The binder covered a patch of thioredoxin from Eubacteriales made up of the segment bearing the two active-site cysteines, two nearby loops and parts of the adjoining helices. This surface mixed small polar residues and a few charges with exposed hydrophobic side chains.

Target sequence: MAERLNKDSFQEKVLNASGLAIADFYSDSCIPCKKLSPILADLDEKYPDVYIGKVNIVYEQELIEEYSVMSSPVLIFFKNGEEVDRITGAVSKHKIEEAIEKNK

Starting design, a helical minibinder of 73 residues: PTLQEVMIIFEKFDAKVIENVDKMSKMEKRLVLKVRLDNQALLISMAKSKKEKMRVKLFMNDQKELIELLKKQ

Folding the sequences together gives this model.
């Protein structure tokens, strides 16, 4: 299960990650977000060198402003502290795998 | 209470609705939908700054599937 992040742990776990990191921007009001959760759990196991964490958009106002999150779910891909890709919506596991392979 | 505190309460309300919607009667769904729409109206009235209005809009867009589920027989 993906770790729930705040601003400080987002800096530590996502921005300061040594490799590819993915942040799942979600809320507990978001039905499509619940479809994405088991997919991300599978991918976390498949790609142990890729960090996957989650950010609750209701709690983390500063992060959604900084990264211009305007819907949920949104997956934002980070490398070396910078956004390299993003996926909006509850997409297939295959599309997420393609984005991982592209940005590894 | 602050806008963020109210949004957190309403997110928890929505989470409980999602957990229980399959067990709810038609009348219960109507009552919950009314409360849910009243919650939206309150958030809209509380948002003052451009940033706050964008936060409420994100929350409301996130909710469309839940509203449709509550309208469903």
């Amino acid at each position: 299960m993906a770790e729930r992040l705040n601003k400080d742990s987002f800096q530590e776990k996502v921005l300061n990650a040594s490799g590819l990191a993915i942040a799942d921007f979600y809320s507990d009001s978001c039905i499509p977000c619940k479809k994405l959760s088991p997919i991300l759990a599978d991918l976390d196991e498949k790609y142990p060198d890729v960090y996957i964490g989650k950010v609750n958009i209701v709690y983390e106002q500063e992060l959604i402003e900084e990264y211009s999150v305007m819907s949920s779910p949104v997956l934002i891909f980070f490398k070396n502290g910078e956004e390299v890709d993003r996926i909006t919506g509850a997409v297939s596991k295959h599309k997420i795998e393609e984005a991982i392979e592209k940005n590894k | 209470p602050t806008l963020q505190e109210v949004m957190i309460i309403f997110e928890k309300f929505d989470a409980k609705v999602i957990e229980n919607v399959d067990k709810m009667s038609k009348m219960e769904k109507r009552l919950v939908l009314k409360v849910r729409l009243d919650n939206q109206a309150l958030l809209i009235s509380m948002a003052k700054s451009k940033k706050e209005k964008m936060r409420v809009k994100l929350f409301m867009n996130d909710q469309k599937e839940l509203i449709e589920l509550l309208k469903k027989q």

All structures and effects on binding described here came from computation, not from experiment.

In the starting model, binder helix 1 ran from target Tyr59 and Gln61 past Asp28 and Ser29 to Ile31. Helix 3 placed Leu58 against target Ile57, Met70 and Ser71, and Leu66 against target Ile31. Each variant was built on, and compared with, the best design so far, called the incumbent.

The variant combining Q4L, D14S, A15H and R55T ranked far lower than the start. Binder Gln4 and Arg55 had hydrogen-bonded to target Gln61 and nearby backbone, and binder Asp14 to target Ser29. Their replacements kept none of these bonds, and the salt bridge from binder Lys51 to target Glu65 also disappeared. A new bond from His15 to the backbone of target Asp28 apparently did not compensate.

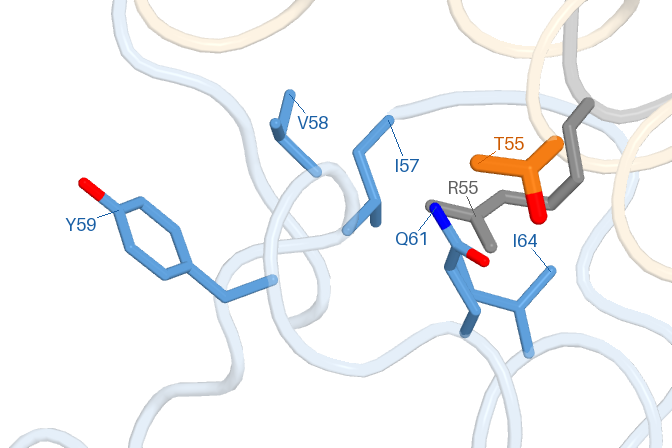
The R55T swap, with the old side chain in gray, the new one in orange and target residues, including Val58, Tyr59 and Gln61, in blue. Each close-up shows one of several predicted models, with close polar atoms joined by dashes; some don't hold up in repeat predictions, and the text doesn't count them.

Together, I8T, M54S, L58V and D62E were predicted to impair binding severely. In the incumbent, Ile8 rested on target Tyr59, Met54 and Leu58 lay by target Met70, and Asp62 hydrogen-bonded to target Ser27 and Ser72. The variant could not be placed reliably, so a loss of hydrophobic packing from the shorter side chains remained only a possible cause.

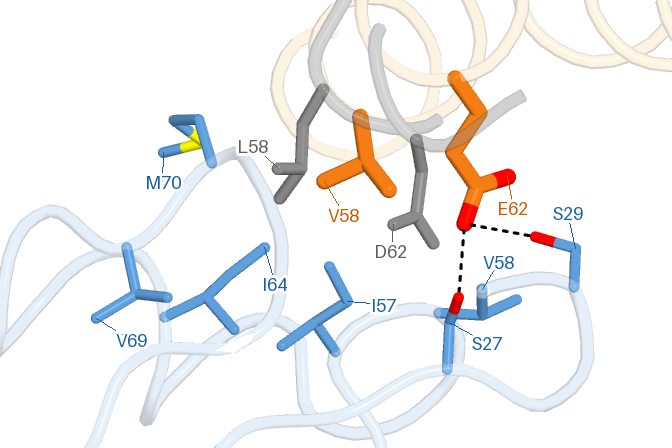
L58V and D62E, with target Ser27, Ile57, Val69 and Met70.

A variant carrying Q4N, V35A, D62S and L69K ranked higher and became the incumbent. On helix 3, Ser62 kept the hydrogen bond to target Ser27 while giving up target Ser72 and Cys30, and Lys69 lay against target Ile31, which leucine had only grazed. Asn4 still bonded to target Gln61 but not to the Tyr59 backbone, and position 35 stayed off the interface. Removing a charge at 62 may have lowered the cost of shedding water, although no swap was tested separately.

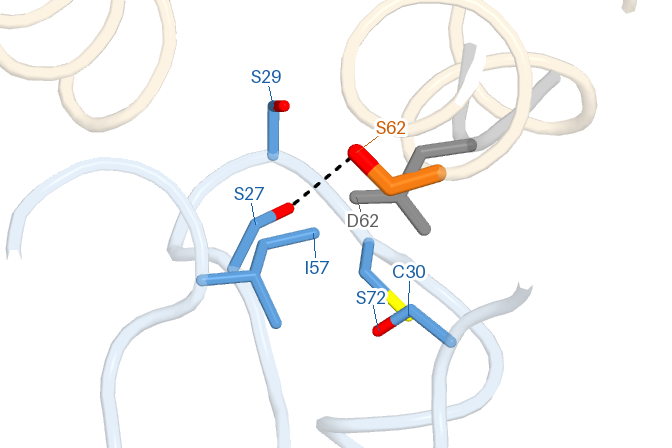
D62S beside target Ser27, Cys30 and Ser72.

The single swap L66N, on helix 3, ranked far lower. Leucine had covered target Ile31, whereas asparagine hydrogen-bonded to the backbone of target Ser29. Binder Glu11 traded its bond to target Asn56 for bonds to Ser29, and binder Ser62 let go of target Ser27. New polar contacts seemed a poor substitute for a nonpolar partner to the exposed isoleucine.

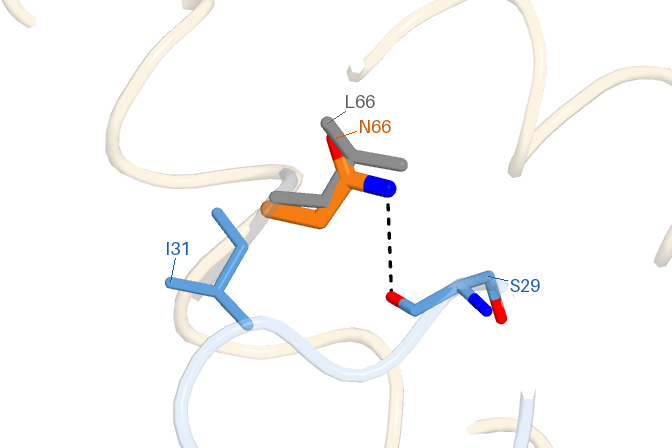
L66N with target Ser29 and Ile31.

Predicted binding fell sharply with I8E, E11N, A15L and K69R. Binder Glu11 had hydrogen-bonded to target Asn56 and the Asp28 backbone, while the shorter Asn11 bonded only to Asp28. Glu8 set a charge against target Tyr59, and Arg69 approached the like charge of target Lys35. Any of these could have contributed; Leu15 simply kept alanine's contact with target Asp28.

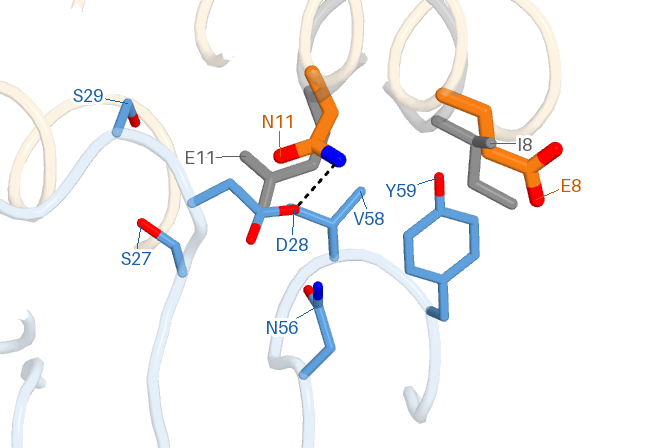
E11N and I8E near target Asp28, Asn56, Val58 and Tyr59.

L66K alone ranked far below the incumbent. No dependable model of the complex emerged, so the lysine's contacts were unknown. Taken with L66N, the result suggested that target Ile31 was better matched at this position by a hydrophobic side chain than by a polar or charged one.

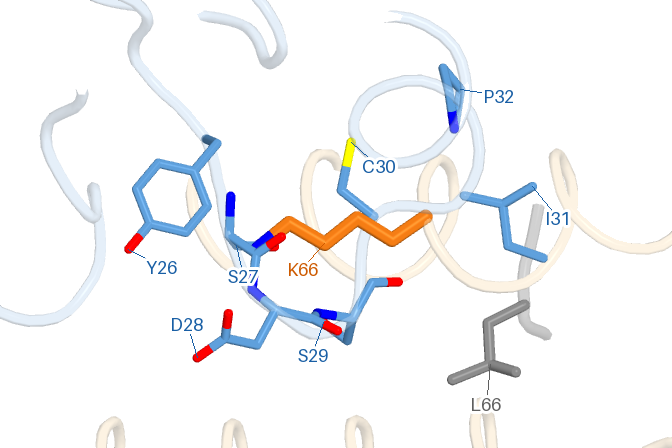
L66K overlaid on the incumbent's pose, with target Ser29, Cys30, Ile31 and Pro32.

The set K12S, I18Y, K51H and E65I was predicted to impair binding greatly. Binder His51 still touched target Glu65 but lacked lysine's salt bridge, a plausible cost. Tyr18 retained target Ile31 and Lys34 while losing Ser29, and Ser12 gave up a marginal contact with target Tyr59. Binder Ile65 met target Ile31 and Pro32, as glutamate had.

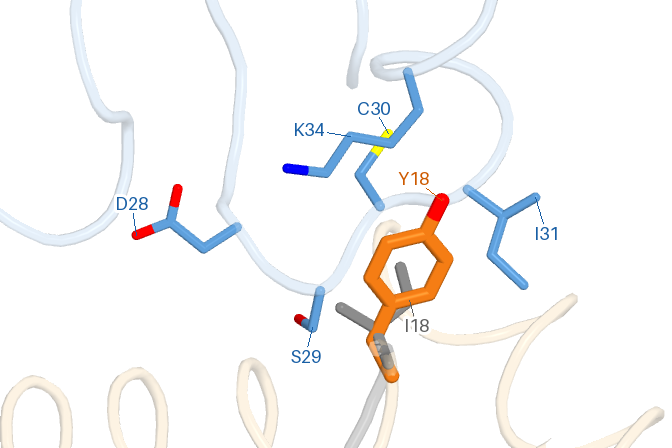
I18Y alongside target Ser29, Ile31 and Lys34.

With E11Q, D14L, I18F and R55Q, the design ranked much lower. Gln11 hydrogen-bonded to target Ser29 in place of Asn56 and the Asp28 backbone. Leu14 and Phe18 both lay against target Ser29, which binder Gln63 no longer reached, and Gln55 stayed on target Gln61. The lost Glu11 bonds offered one explanation, but crowding around Ser29 was also possible.

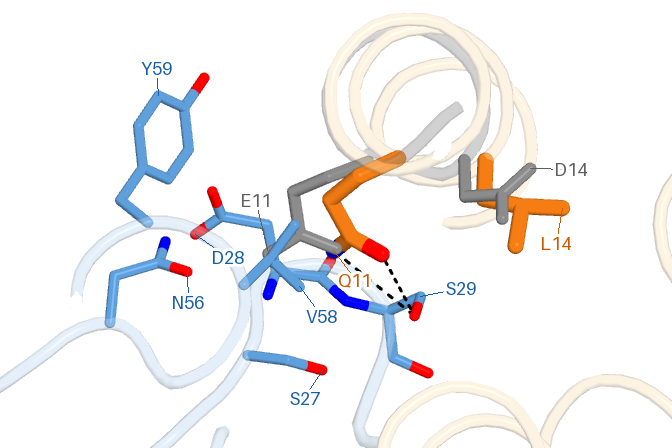
E11Q and D14L, with target Asp28, Ser29, Asn56 and Val58.

N4E, near the beginning of helix 1, ranked lower. Asparagine's hydrogen bond to target Gln61 was lost, and glutamate only brushed target Val58 and Tyr59. An amide can donate a hydrogen bond and a carboxylate cannot, which may have mattered here.

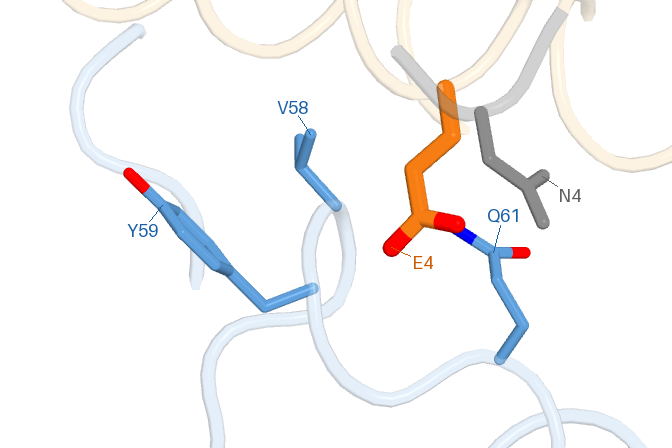
N4E next to target Val58, Tyr59 and Gln61.

Combining E11W, A15N, F59T and E65V caused a large drop in rank. The original residues had engaged target Asp28, Asn56 and Val58 in one area and Ile31 and Pro32 in another. Tryptophan could hardly have reproduced the bonds of binder Glu11, but the variant's placement was too uncertain to show what went amiss.

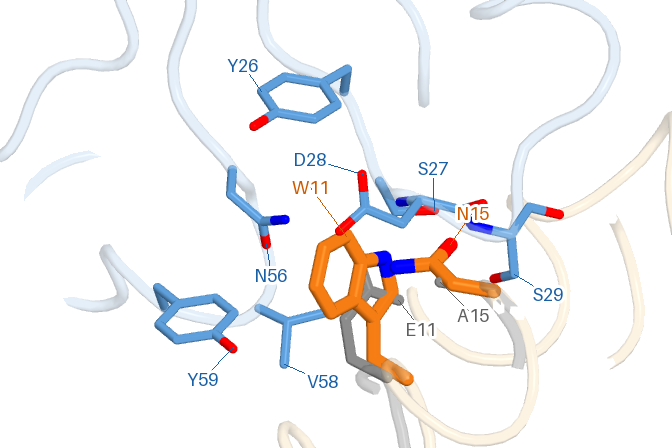
E11W and A15N superimposed on the incumbent's pose, with target Asp28, Ser29, Asn56 and Val58.

The variant with M7L, M27D, K51S and E65D ranked far lower. Binder Ser51 replaced the salt bridge to target Glu65 with a hydrogen bond. The shorter binder Asp65 reached target Pro32 but not Ile31, which also lost its contact with binder Lys69. Position 7 still only skimmed target Val58 and position 27 remained off the interface, so the visible losses pointed tentatively to helix 3.

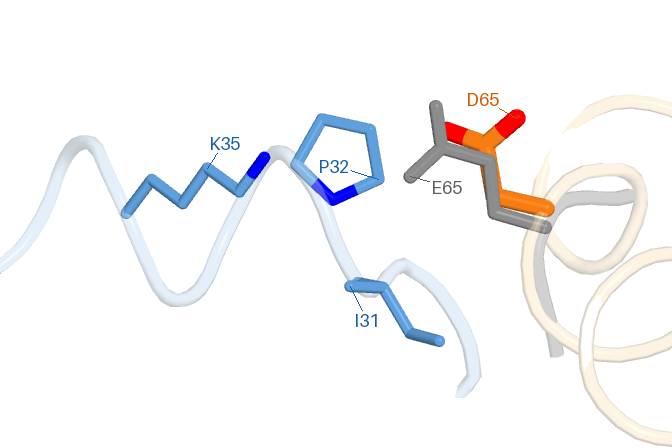
E65D with target Ile31, Pro32 and Lys35.

V32T, on helix 2, was predicted to improve binding and was carried forward. Neither valine nor threonine made a lasting contact with the target. Elsewhere, binder Asn61 gained contact with target Ser71 and a hydrogen bond to the Ser72 backbone, and binder Asp14 took over from binder Gln63 in bonding to target Ser29. The effect was presumably indirect, perhaps a small shift in how the helices sat.

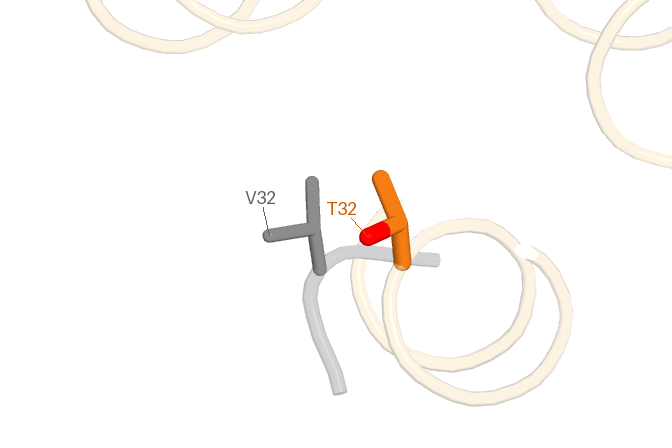
V32T, with no target residue near enough to be drawn.

V6Y, on helix 1, ranked far below this new incumbent. Neither side chain steadily engaged the target, and the contacts did not explain the result.

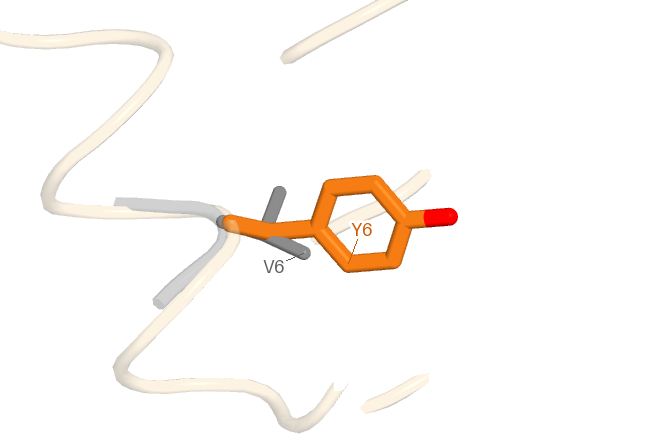
V6Y, with no target residue within drawing range.

The swaps I8Y, E11L, I18L and F59Y were jointly predicted to impair binding strongly. In the incumbent, Ile8 and Phe59 covered target Tyr59 and Val58, respectively, and Ile18 lay across target Ser29, Ile31 and Lys34. The variant yielded no trustworthy arrangement. Leu11 could not have made glutamate's side-chain hydrogen bonds, though the tyrosines may also have fitted poorly.

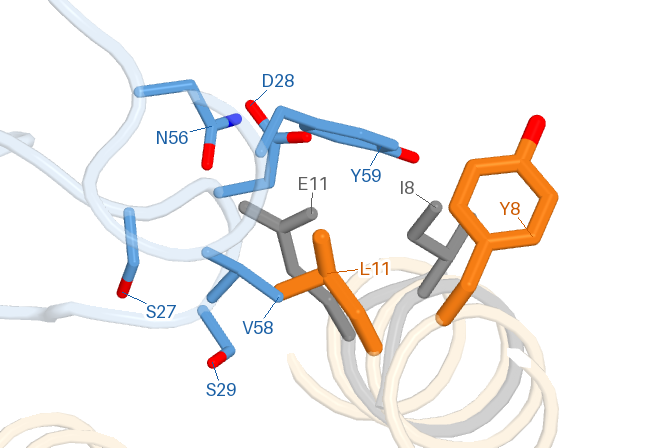
E11L and I8Y among target Asp28, Asn56, Val58 and Tyr59.

N4Q, R36V, S45K and K72Q together ranked higher, and all four were retained. Gln4, the starting residue, exchanged asparagine's bond to target Gln61 for hydrogen bonds to the backbone of target Val58 and Tyr59, while resting against Gln61. Binder Ile8 gained contact with target Val58, and binder Phe59 with target Ser29. Glutamine's longer reach was a plausible cause, but the other three swaps, all off the interface, could have acted indirectly.

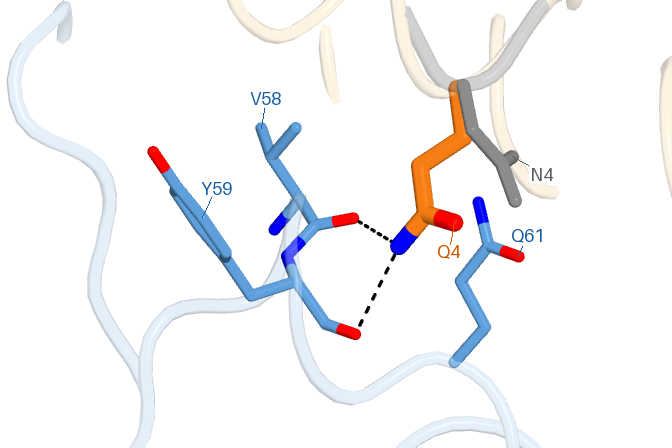
N4Q beside target Val58, Tyr59 and Gln61.

E11R on its own ranked far lower. Binder Glu11 sat near the like charge of target Asp28, yet reversing its charge left the complex without a reliable model. Its hydrogen bonds to target Asn56 and the Asp28 backbone probably outweighed that repulsion, and the longer arginine, a hydrogen-bond donor, was ill suited to replace them.

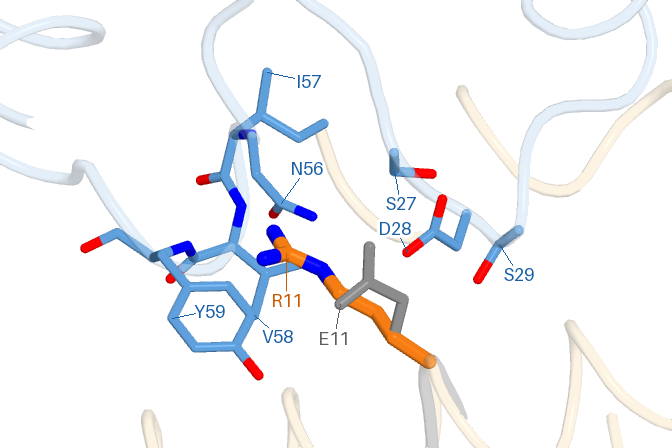
E11R laid over the incumbent's pose, with target Asp28, Asn56 and Val58.

The best design overall carried V32T, V35A, R36V, S45K, D62S, L69K and K72Q, with Gln4 restored. It ranked far higher than the start, and its interface was predicted with confidence.

Final sequence: PTLQEVMIIFEKFDAKVIENVDKMSKMEKRLTLKAVLDNQALLIKMAKSKKEKMRVKLFMNSQKELIEKLKQQ

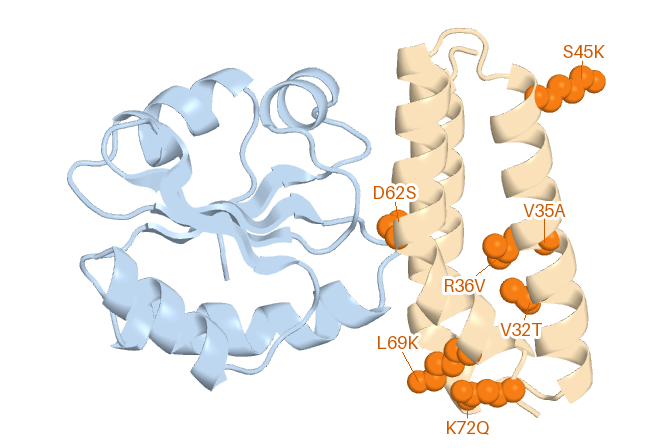
The whole final complex, with the target in pale blue, the binder in pale orange and side chains that differ from the start as orange spheres.

On helix 1, the predictions favored an amide at position 4, with glutamine reaching the backbone of target Val58 and Tyr59, and glutamate at 11 to bond with target Asn56 and Asp28. On helix 3, they favored leucine at 66 over target Ile31. Single swaps supported all three positions. Evidence for the other contacts came from combined swaps or the model alone: hydrophobic Ile8 and Phe59 around target Val58, Leu58 among target Ile57, Ile64, Val69 and Met70, and Ile18, Glu65 and Lys69 of the binder around target Ile31. The same held for binder Lys51 opposite target Glu65, and for a small, neutral Ser62 beside target Ser27.

The predictions disfavored a polar or charged residue at 66, an acid at 4, and every variant that replaced Glu11. Positions away from the target also counted, with threonine favored over valine at 32 and valine over tyrosine at 6.